Side-chain changes in a minibinder against a Cupin 2 conserved barrel domain protein

The target was a Cupin 2 conserved barrel domain protein from Thermoproteota.

Target sequence: MITRPKVVKANEVDILPVENARNTWIRVLISTSEAPTYAMRLFEMDIDGHIDAHSHPWEHEIFVLEGRVRIRVENDIYDLDPYTAIYIPPNKIHEYWNIGNTKAKFLCIIPVKPTLIE

Starting 94-residue minibinder: MSERERFEKKAKAVAKRVEEYAKQGLSLEEIVEKLEEEFDADFVSGRLDGKDAVLMYEPVPGEEMLLAYIFIIRDKNGKVLYTELETMIMSMLR

Here is the predicted structure of the unmutated complex.
Amino acid sequence: MITRPKVVKANEVDILPVENARNTWIRVLISTSEAPTYAMRLFEMDIDGHIDAHSHPWEHEIFVLEGRVRIRVENDIYDLDPYTAIYIPPNKIHEYWNIGNTKAKFLCIIPVKPTLIE
Amino acid sequence: MSERERFEKKAKAVAKRVEEYAKQGLSLEEIVEKLEEEFDADFVSGRLDGKDAVLMYEPVPGEEMLLAYIFIIRDKNGKVLYTELETMIMSMLR
């Protein structure tokens, strides 16, 4: 865990492919090993980007920066424009699509610790 | 022995201790406290599908990934359920 301020420009952070996804990339701006409570990640979805349905014992707090993103949570569909936030509770099945005609970007915050909440 | 196999072996040992402490009547919080003293792993407690549960996890060094087990301690009918064991390797990159 780091004990000093961290300032990083997103374009200086390595870009990684997202597992079980198509045309989707992640930059880990603040990692789960650096901060005690939250990690901050920037997702970039190219045209036809998709993240397969999955669930896990941690939540997402997501803020759309550009493009248009479809997110399914269980059986509900949400189409999100820029400057829209969504909270995804732990243990819910969720899936993502870039439904726009440009690259989509969203900020994603997760806790460092998993959560058992029903 | 792989990290997954070592973690699985630890999880089986934890399951036996959870069963012992549950039979002794320890609270969920007391069980987690003892597990944290006895095992080199992290634990969170809570409820899953209406049942008391403990999640044991370890970060995979150098990766945004977790190894995890969930232990179900009691059911809604008062029957003691100690484990539903499956090692999960969970990417935190999505």
């Amino acid at each position: 865990m780091i004990t000093r301020p961290k300032v990083v420009k997103a374009n200086e952070v390595d870009i990684l492919p997202v597992e079980n996804a198509r045309n989707t990339w992640i930059r880990v701006l603040i990692s789960t090993s650096e901060a005690p409570t939250y990690a901050m990640r920037l997702f970039e979805m190219d045209i036809d980007g998709h993240i397969d349905a999955h669930s896990h014992p941690w939540e997402h707090e997501i803020f759309v920066l550009e493009g248009r993103v479809r997110i399914r949570v269980e059986n509900d569909i949400y189409d999100l424009d820029p400057y829209t936030a969504i909270y995804i509770p732990p243990n819910k099945i969720h899936e993502y699509w870039n439904i726009g005609n440009t690259k989509a970007k969203f900020l994603c915050i997760i806790p460092v610790k998993p959560t058992l909440i029903e | 022995m792989s990290e997954r196999e070592r973690f699985e072996k630890k999880a089986k040992a934890v399951a036996k201790r959870v069963e012992e402490y549950a039979k002794q009547g320890l609270s969920l919080e007391e069980i987690v406290e003892k597990l944290e003293e006895e095992f080199d792993a992290d634990f969170v407690s809570g409820r899953l599908d209406g049942k008391d549960a403990v999640l044991m996890y370890e970060p995979v060094p150098g990766e945004e990934m977790l190894l995890a087990y969930i232990f179900i301690i009691r059911d809604k009918n008062g029957k003691v359920l100690y484990t539903e064991l499956e090692t999960m390797i969970m990417s935190m990159l999505r």

All structures and binding outcomes described here were predicted by computation, and none was measured in an experiment.

The first step made the binder changes L48->V/L93->I, and the variant's predicted affinity appeared far lower than that of the starting design. Binder L93, in the C-terminal loop, had rested against target I26, while L48 on the first strand had only grazed target E118. The variant could not be placed reliably on the target, and the loss could not be assigned to either change. The starting design remained the incumbent, the best design so far.

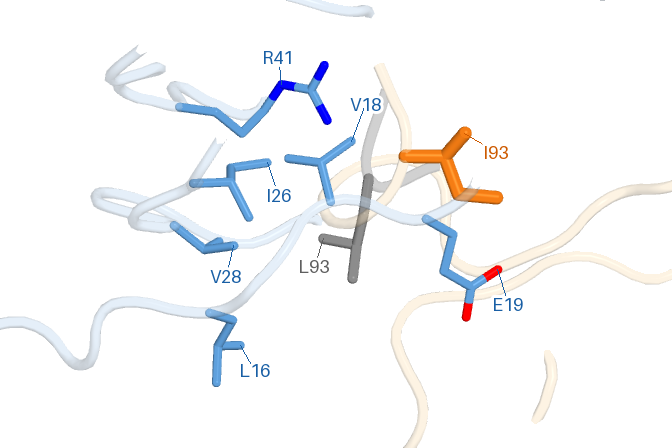
Binder change L93->I, with the old side chain in gray, the new one in orange, and target residues including I26, V28 and R41 in blue. Here and below, any dashes link polar atoms that lie close in one sampled model; a bond that most other predictions lack is treated as absent in the text.

Step 2 introduced L93->H/R94->Q, and per the model, binding moved sharply upward. Binder H93 touched target V28 as well as I26. Q94 kept the arginine's contact with target H54 and added hydrogen bonds, one to the backbone of target E19 and others from its own backbone to target H56 and H60. Elsewhere, binder E63 replaced E64 at target T32, and binder M65 replaced L66 at target W58. Better polar anchoring of the tail may explain the gain, although neither change was isolated. Both were carried forward.

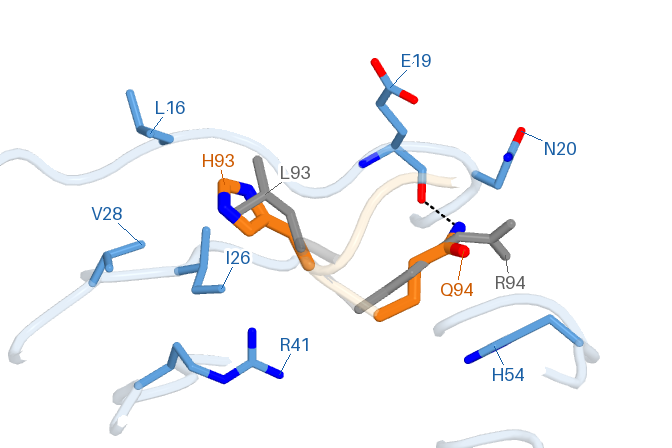
Binder changes L93->H/R94->Q with target E19, I26, V28 and H54.

With S45->F/E63->N in step 3, predicted engagement with the target likely weakened. Binder E63, in a loop, had formed hydrogen bonds to both the side chain and backbone of target T32, whereas the shorter, neutral asparagine held no lasting contact. Binder position 45 only brushed target L116 as either residue, so the lost bonds were the more visible explanation.

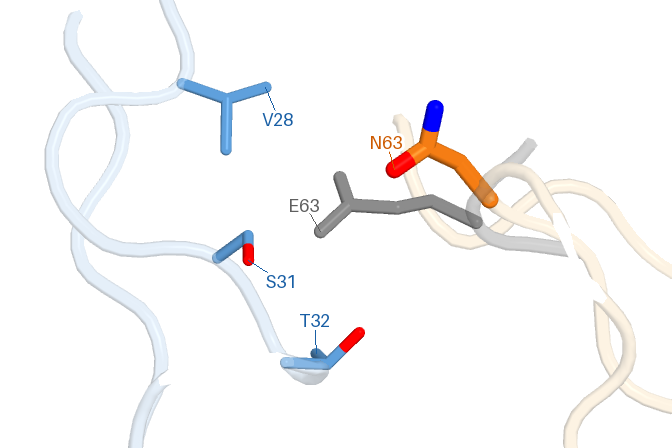
Binder change E63->N with target V28, S31 and T32.

Step 4 tested M90->T, and computed affinity seemed about the same as the incumbent's. On the binder's fourth strand, methionine had lain against target H56, and threonine lay against target W58 instead. One ring contact apparently substituted for another, and the change was not kept.

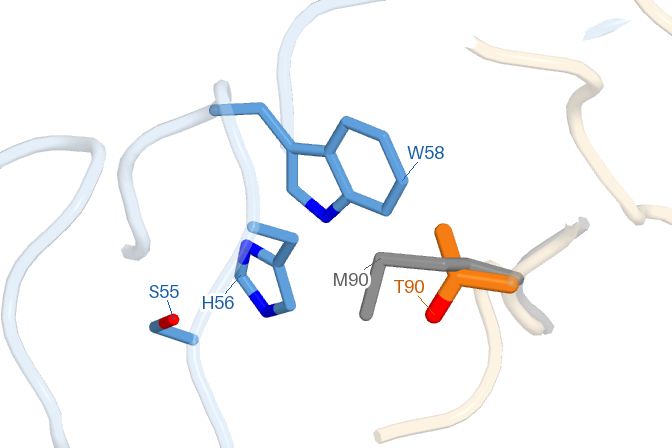
Binder change M90->T with target S55, H56 and W58.

After H93->V in step 5, modelled binding fell steeply. Binder H93 had sat against the target strand residues I26 and V28, and with valine no dependable bound arrangement emerged. Like the isoleucine of step 1, valine branches at its beta carbon, while leucine and histidine do not. This suggested that bulk close to the backbone suits the position poorly, however hydrophobic the side chain.

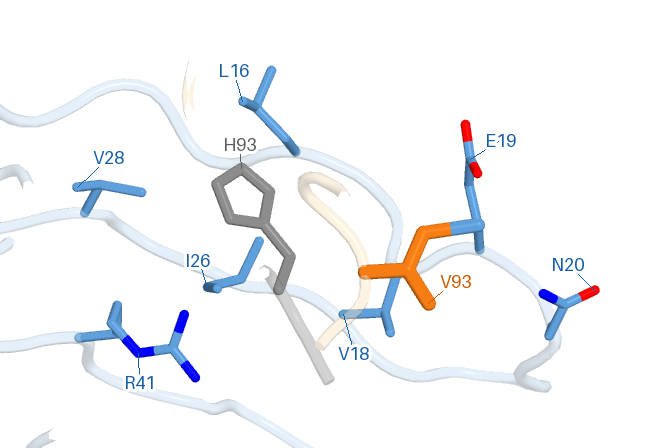
Binder change H93->V with target V18, I26, V28 and R41.

Step 6 made Y69->N, and predicted engagement likely faded. The tyrosine on the binder's third strand had leaned on target L116, but asparagine found no steady partner. A small polar amide presumably could not replace the broad surface that an aromatic ring offers a leucine.

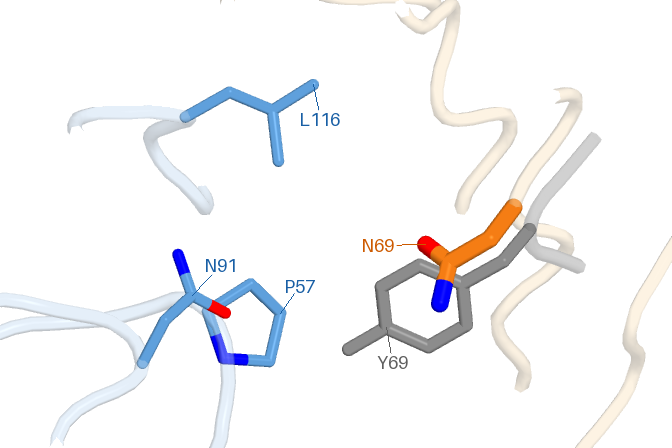
Binder change Y69->N with target P57, N91 and L116.

The L67->T/Q94->R variant of step 7 seemingly matched the incumbent in predicted affinity. Threonine gave up the contact between binder L67, on the third strand, and target P57. Binder R94 preserved the hydrogen bonds to target E19, H56 and H60, added others to H54, and reached target V18, N20 and I51. Binder M90 picked up target P57, and binder R47 formed a backbone hydrogen bond with target E118. Gains and losses may have cancelled, or both changes may have mattered little. Neither was retained.

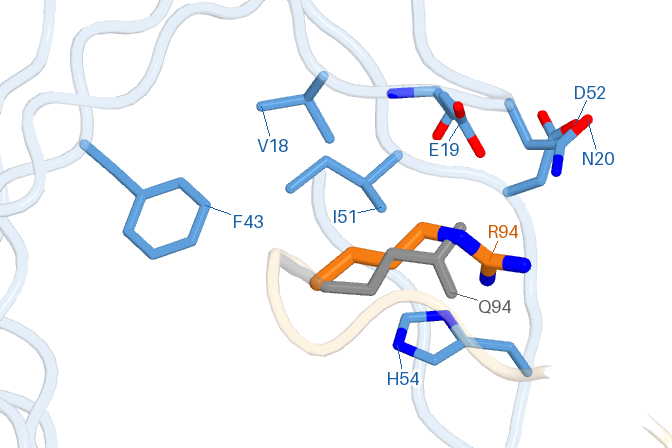
Binder change Q94->R with target V18, E19, N20, I51 and H54.

Step 8 combined A53->Q/M65->V, and by the model's estimate binding moved downward. Binder position 53, on the second strand, stayed at the fringe of target L116. On the third strand, binder M65 had spanned target W58 and P114, while the shorter valine reached only W58. Binder V44 gained a contact with target L116. Reduced reach was one possible cause of the decline, but a cost from the glutamine could not be excluded.

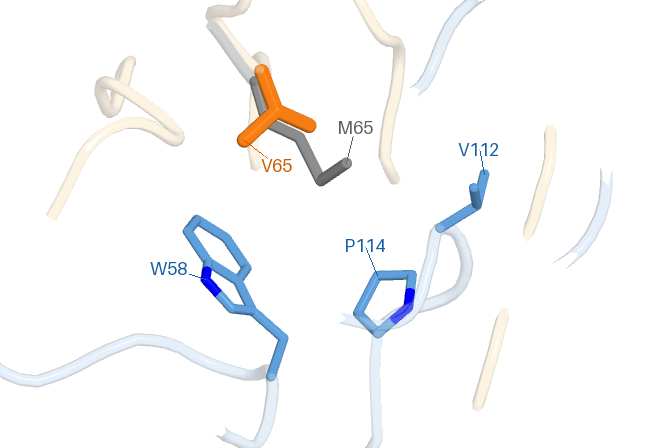
Binder change M65->V with target W58, V112 and P114.

With L67->Y/Q94->N in step 9, computed engagement likely declined. Binder Y67 extended from target P57 onto W58 and P114, but binder M65 lost those same two partners, suggesting that the ring displaced a neighbour. N94, one methylene shorter than glutamine, retained target E19 and H54 but lost the backbone hydrogen bonds to target H56 and H60. Either effect could have outweighed the new contacts of binder V44 and M90 with target P114 and P57, respectively.

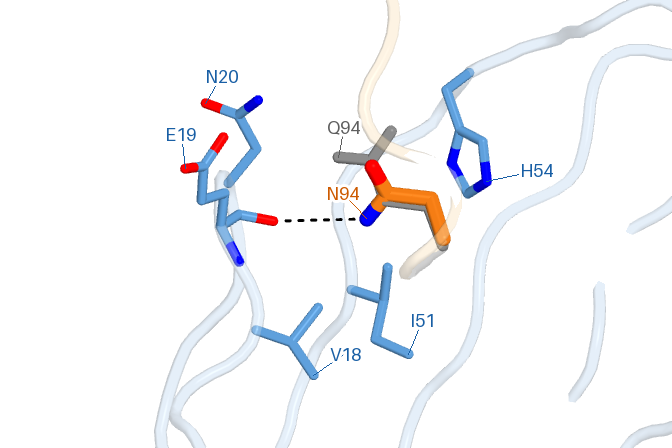
Binder change Q94->N with target E19, N20, I51 and H54.

Step 10 made G46->I/Q94->T, and predicted affinity appeared lower than the incumbent's. Binder T94 touched target I51 and H54 and bonded through its backbone to target H54, H56 and H60, but no longer bonded to target E19. I46, on the binder's first strand, scarcely met target I117. Binder L55 lost target L116 and binder M65 lost target P114, though binder Y57 and H93 gained contacts. Threonine may have been too short, or replacing glycine may have disturbed the sheet.

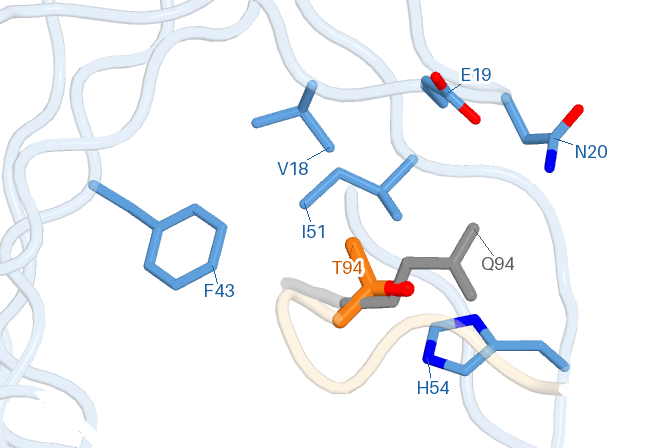
Binder change Q94->T with target E19, F43, I51 and H54.

Step 11 introduced M92->R alone, and per the model, binding rose. In the binder's C-terminal loop, methionine had contacted target T32, W58 and I110, with a backbone hydrogen bond to target R41. Arginine kept all of these except T32 and added hydrogen bonds to the backbone of target P111 and V112. Its aliphatic stem apparently served the nonpolar role of methionine while its guanidinium group donated to backbone carbonyls. Binder M65 lost its contact with target W58. This variant became the incumbent.

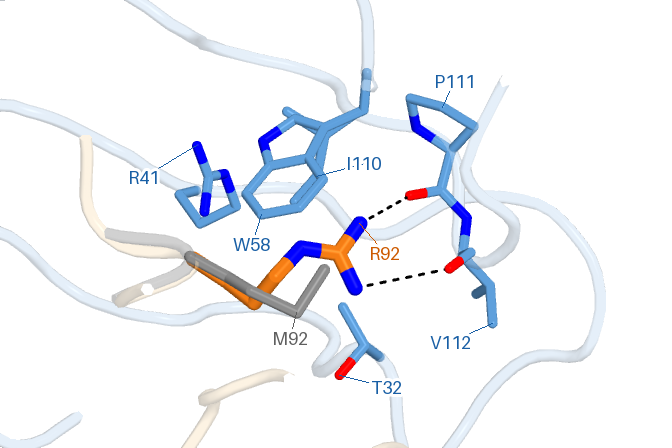
Binder change M92->R with target R41, W58, I110, P111 and V112.

With S45->F/G46->Y in step 12, predicted engagement likely fell a long way. Both first-strand binder positions had been marginal to the interface. Now F45 lay against target L116 and E118 and Y46 against target I117, and binder M65 regained target W58. However, binder R47 lost its packing and salt bridge with target E118, and binder L55 lost target L116. The two rings may have pushed the target's C-terminal segment out of a better position.

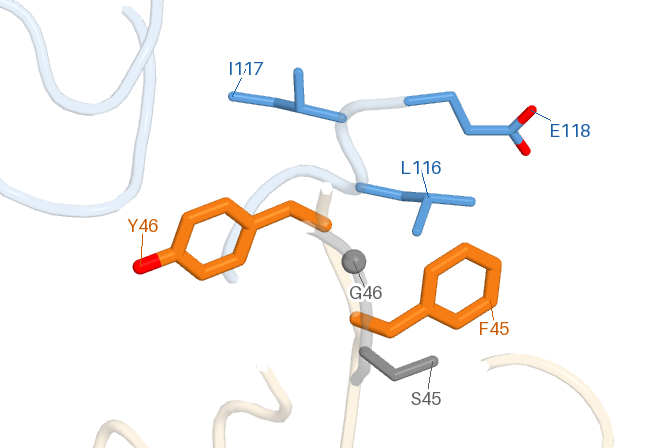
Binder changes S45->F/G46->Y with target L116, I117 and E118.

Step 13 tested R92->W, and computed affinity seemed far below the incumbent's. Tryptophan touched target T32, W58, I110 and V112 and kept the backbone bond to target R41, but the hydrogen bonds to target P111 and V112 disappeared. Binder E63 also lost part of its hold on target T32, as did binder R47 on target E118. The site appeared to prefer a flexible chain with a hydrogen-bonding tip to a rigid, bulky ring.

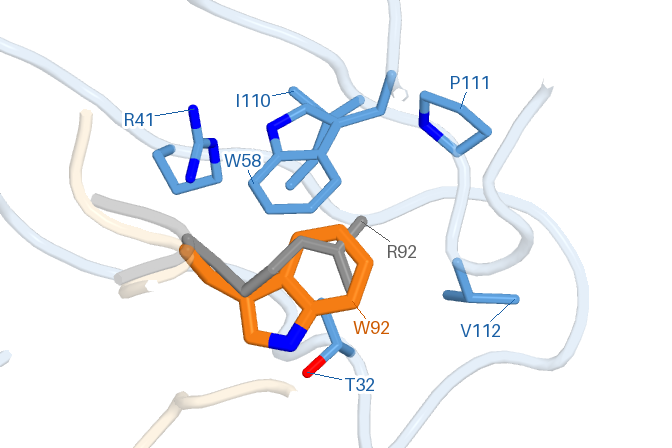
Binder change R92->W with target T32, W58, I110, P111 and V112.

After R47->E/E63->D in step 14, modelled binding moved neither clearly up nor down. On the binder's first strand, the salt bridge from R47 to target E118 gave way to two neighbouring negative charges. Binder D63 kept a hydrogen bond to target T32, though not to its backbone, and binder M65 regained target W58. The tolerated charge reversal suggested that the salt bridge contributed little, unless the accompanying shifts compensated. The incumbent was retained.

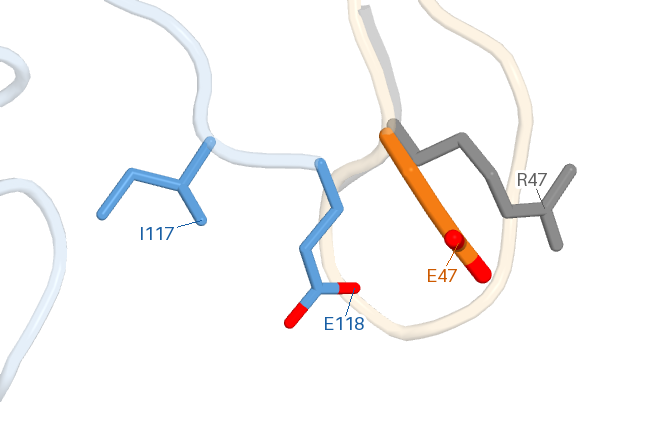
Binder change R47->E with target I117 and E118.

Step 15 combined E63->H/Y69->L, and predicted engagement likely diminished. Binder H63 left target T32 to touch and hydrogen bond with target E19. Binder L69 still met target L116, and binder M90 gained target W58. As in step 3, the decline accompanied the loss of T32, although a second change was present both times.

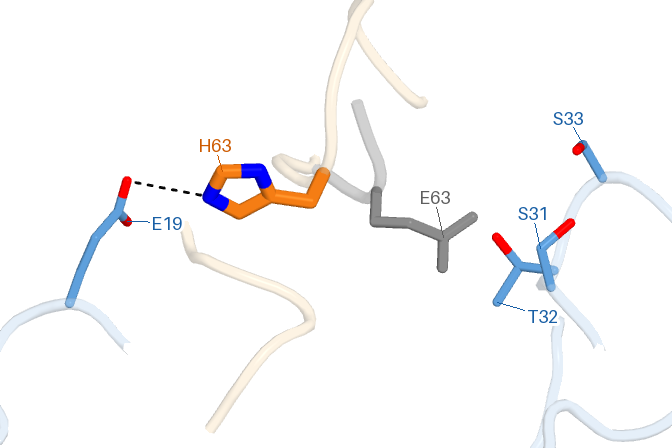
Binder change E63->H with target E19, S31, T32 and S33.

The Y57->V variant of step 16 seemingly had lower predicted affinity than the incumbent. Both side chains, on the binder's second strand, contacted target P114. With valine, however, binder L55 lost P114 and binder E63 no longer packed against target T32, while binder V44 gained target K113 and L116. Aromatic rings often stack well on proline, and valine was probably a poorer support for this target loop.

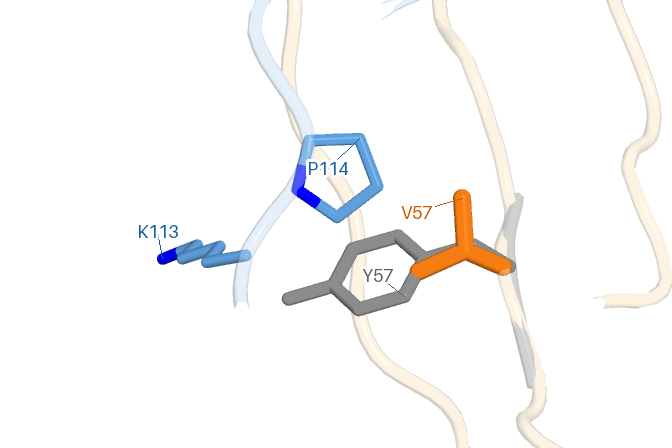
Binder change Y57->V with target K113 and P114.

Step 17 made M65->I, and per the model, binding stayed about level. Binder I65 contacted target W58 in place of P114, while binder L55 lost target P114 and binder R47 ceased packing against target E118. The contact between position 65 and that proline thus looked dispensable, which weakened it as an explanation for step 8. The change was not adopted.

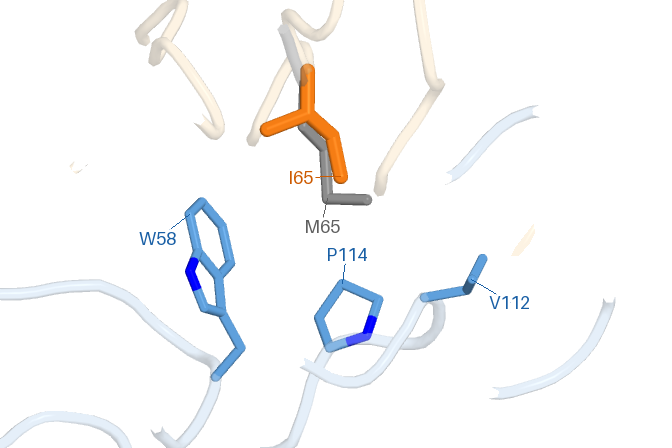
Binder change M65->I with target W58, V112 and P114.

With V44->F in step 18, computed engagement likely dropped sharply. Valine, on the binder's first strand, had only skimmed target K113, P114 and L116. Phenylalanine pressed against K113 and P114, and binder R47 lost its salt bridge to target E118. Given step 14, these contacts did not explain so large a loss, although crowding of the target loop was a possibility.

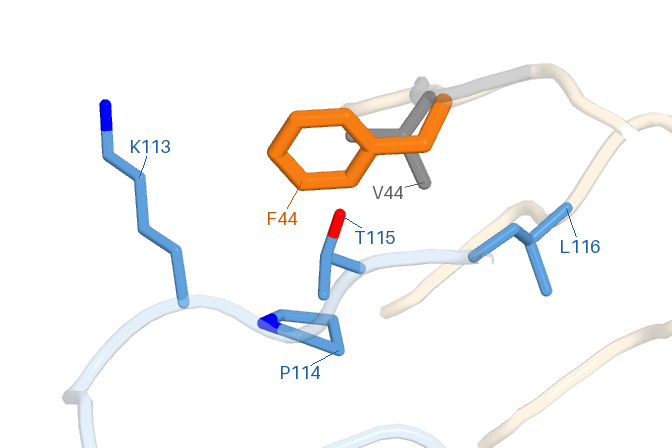
Binder change V44->F with target K113, P114, T115 and L116.

The best design overall was the one from step 11, carrying M92->R/L93->H/R94->Q. Its interface was modelled with confidence, and its predicted binding was far better than that of the starting design.

Final sequence: MSERERFEKKAKAVAKRVEEYAKQGLSLEEIVEKLEEEFDADFVSGRLDGKDAVLMYEPVPGEEMLLAYIFIIRDKNGKVLYTELETMIMSRHQ

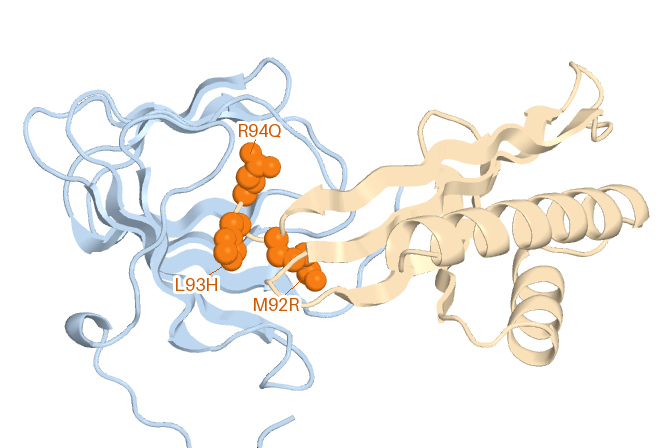
The whole final complex, with the target in pale blue, the binder in pale orange, and side chains that differ from the start as orange spheres.

The predictions favored a binder whose C-terminal loop combined packing with hydrogen bonds. Position 92 did best as arginine, lying along target W58 and I110 and reaching the backbone of target P111 and V112. Histidine at binder position 93 suited target I26 and V28. At binder position 94, a long polar side chain bonded to target E19 while its backbone engaged target H56 and H60. Glutamine did this, as did arginine alongside H93, whereas variants containing the shorter asparagine or threonine fared worse.

Outside that loop, the predictions favored tyrosines at binder positions 57 and 69, against target P114 and L116, within a nonpolar face that also included binder L55, M65 and L67. An acidic residue at binder position 63, bonded to target T32, also appeared useful, though it was never varied alone. Binder positions 65 and 90 each tolerated a substitution, and position 47 tolerated charge reversal within a paired change. The predictions disfavored beta-branched residues at binder position 93, tryptophan at 92, and aromatic bulk at 44 or at 45 and 46 together, where added contacts came with much weaker modelled binding.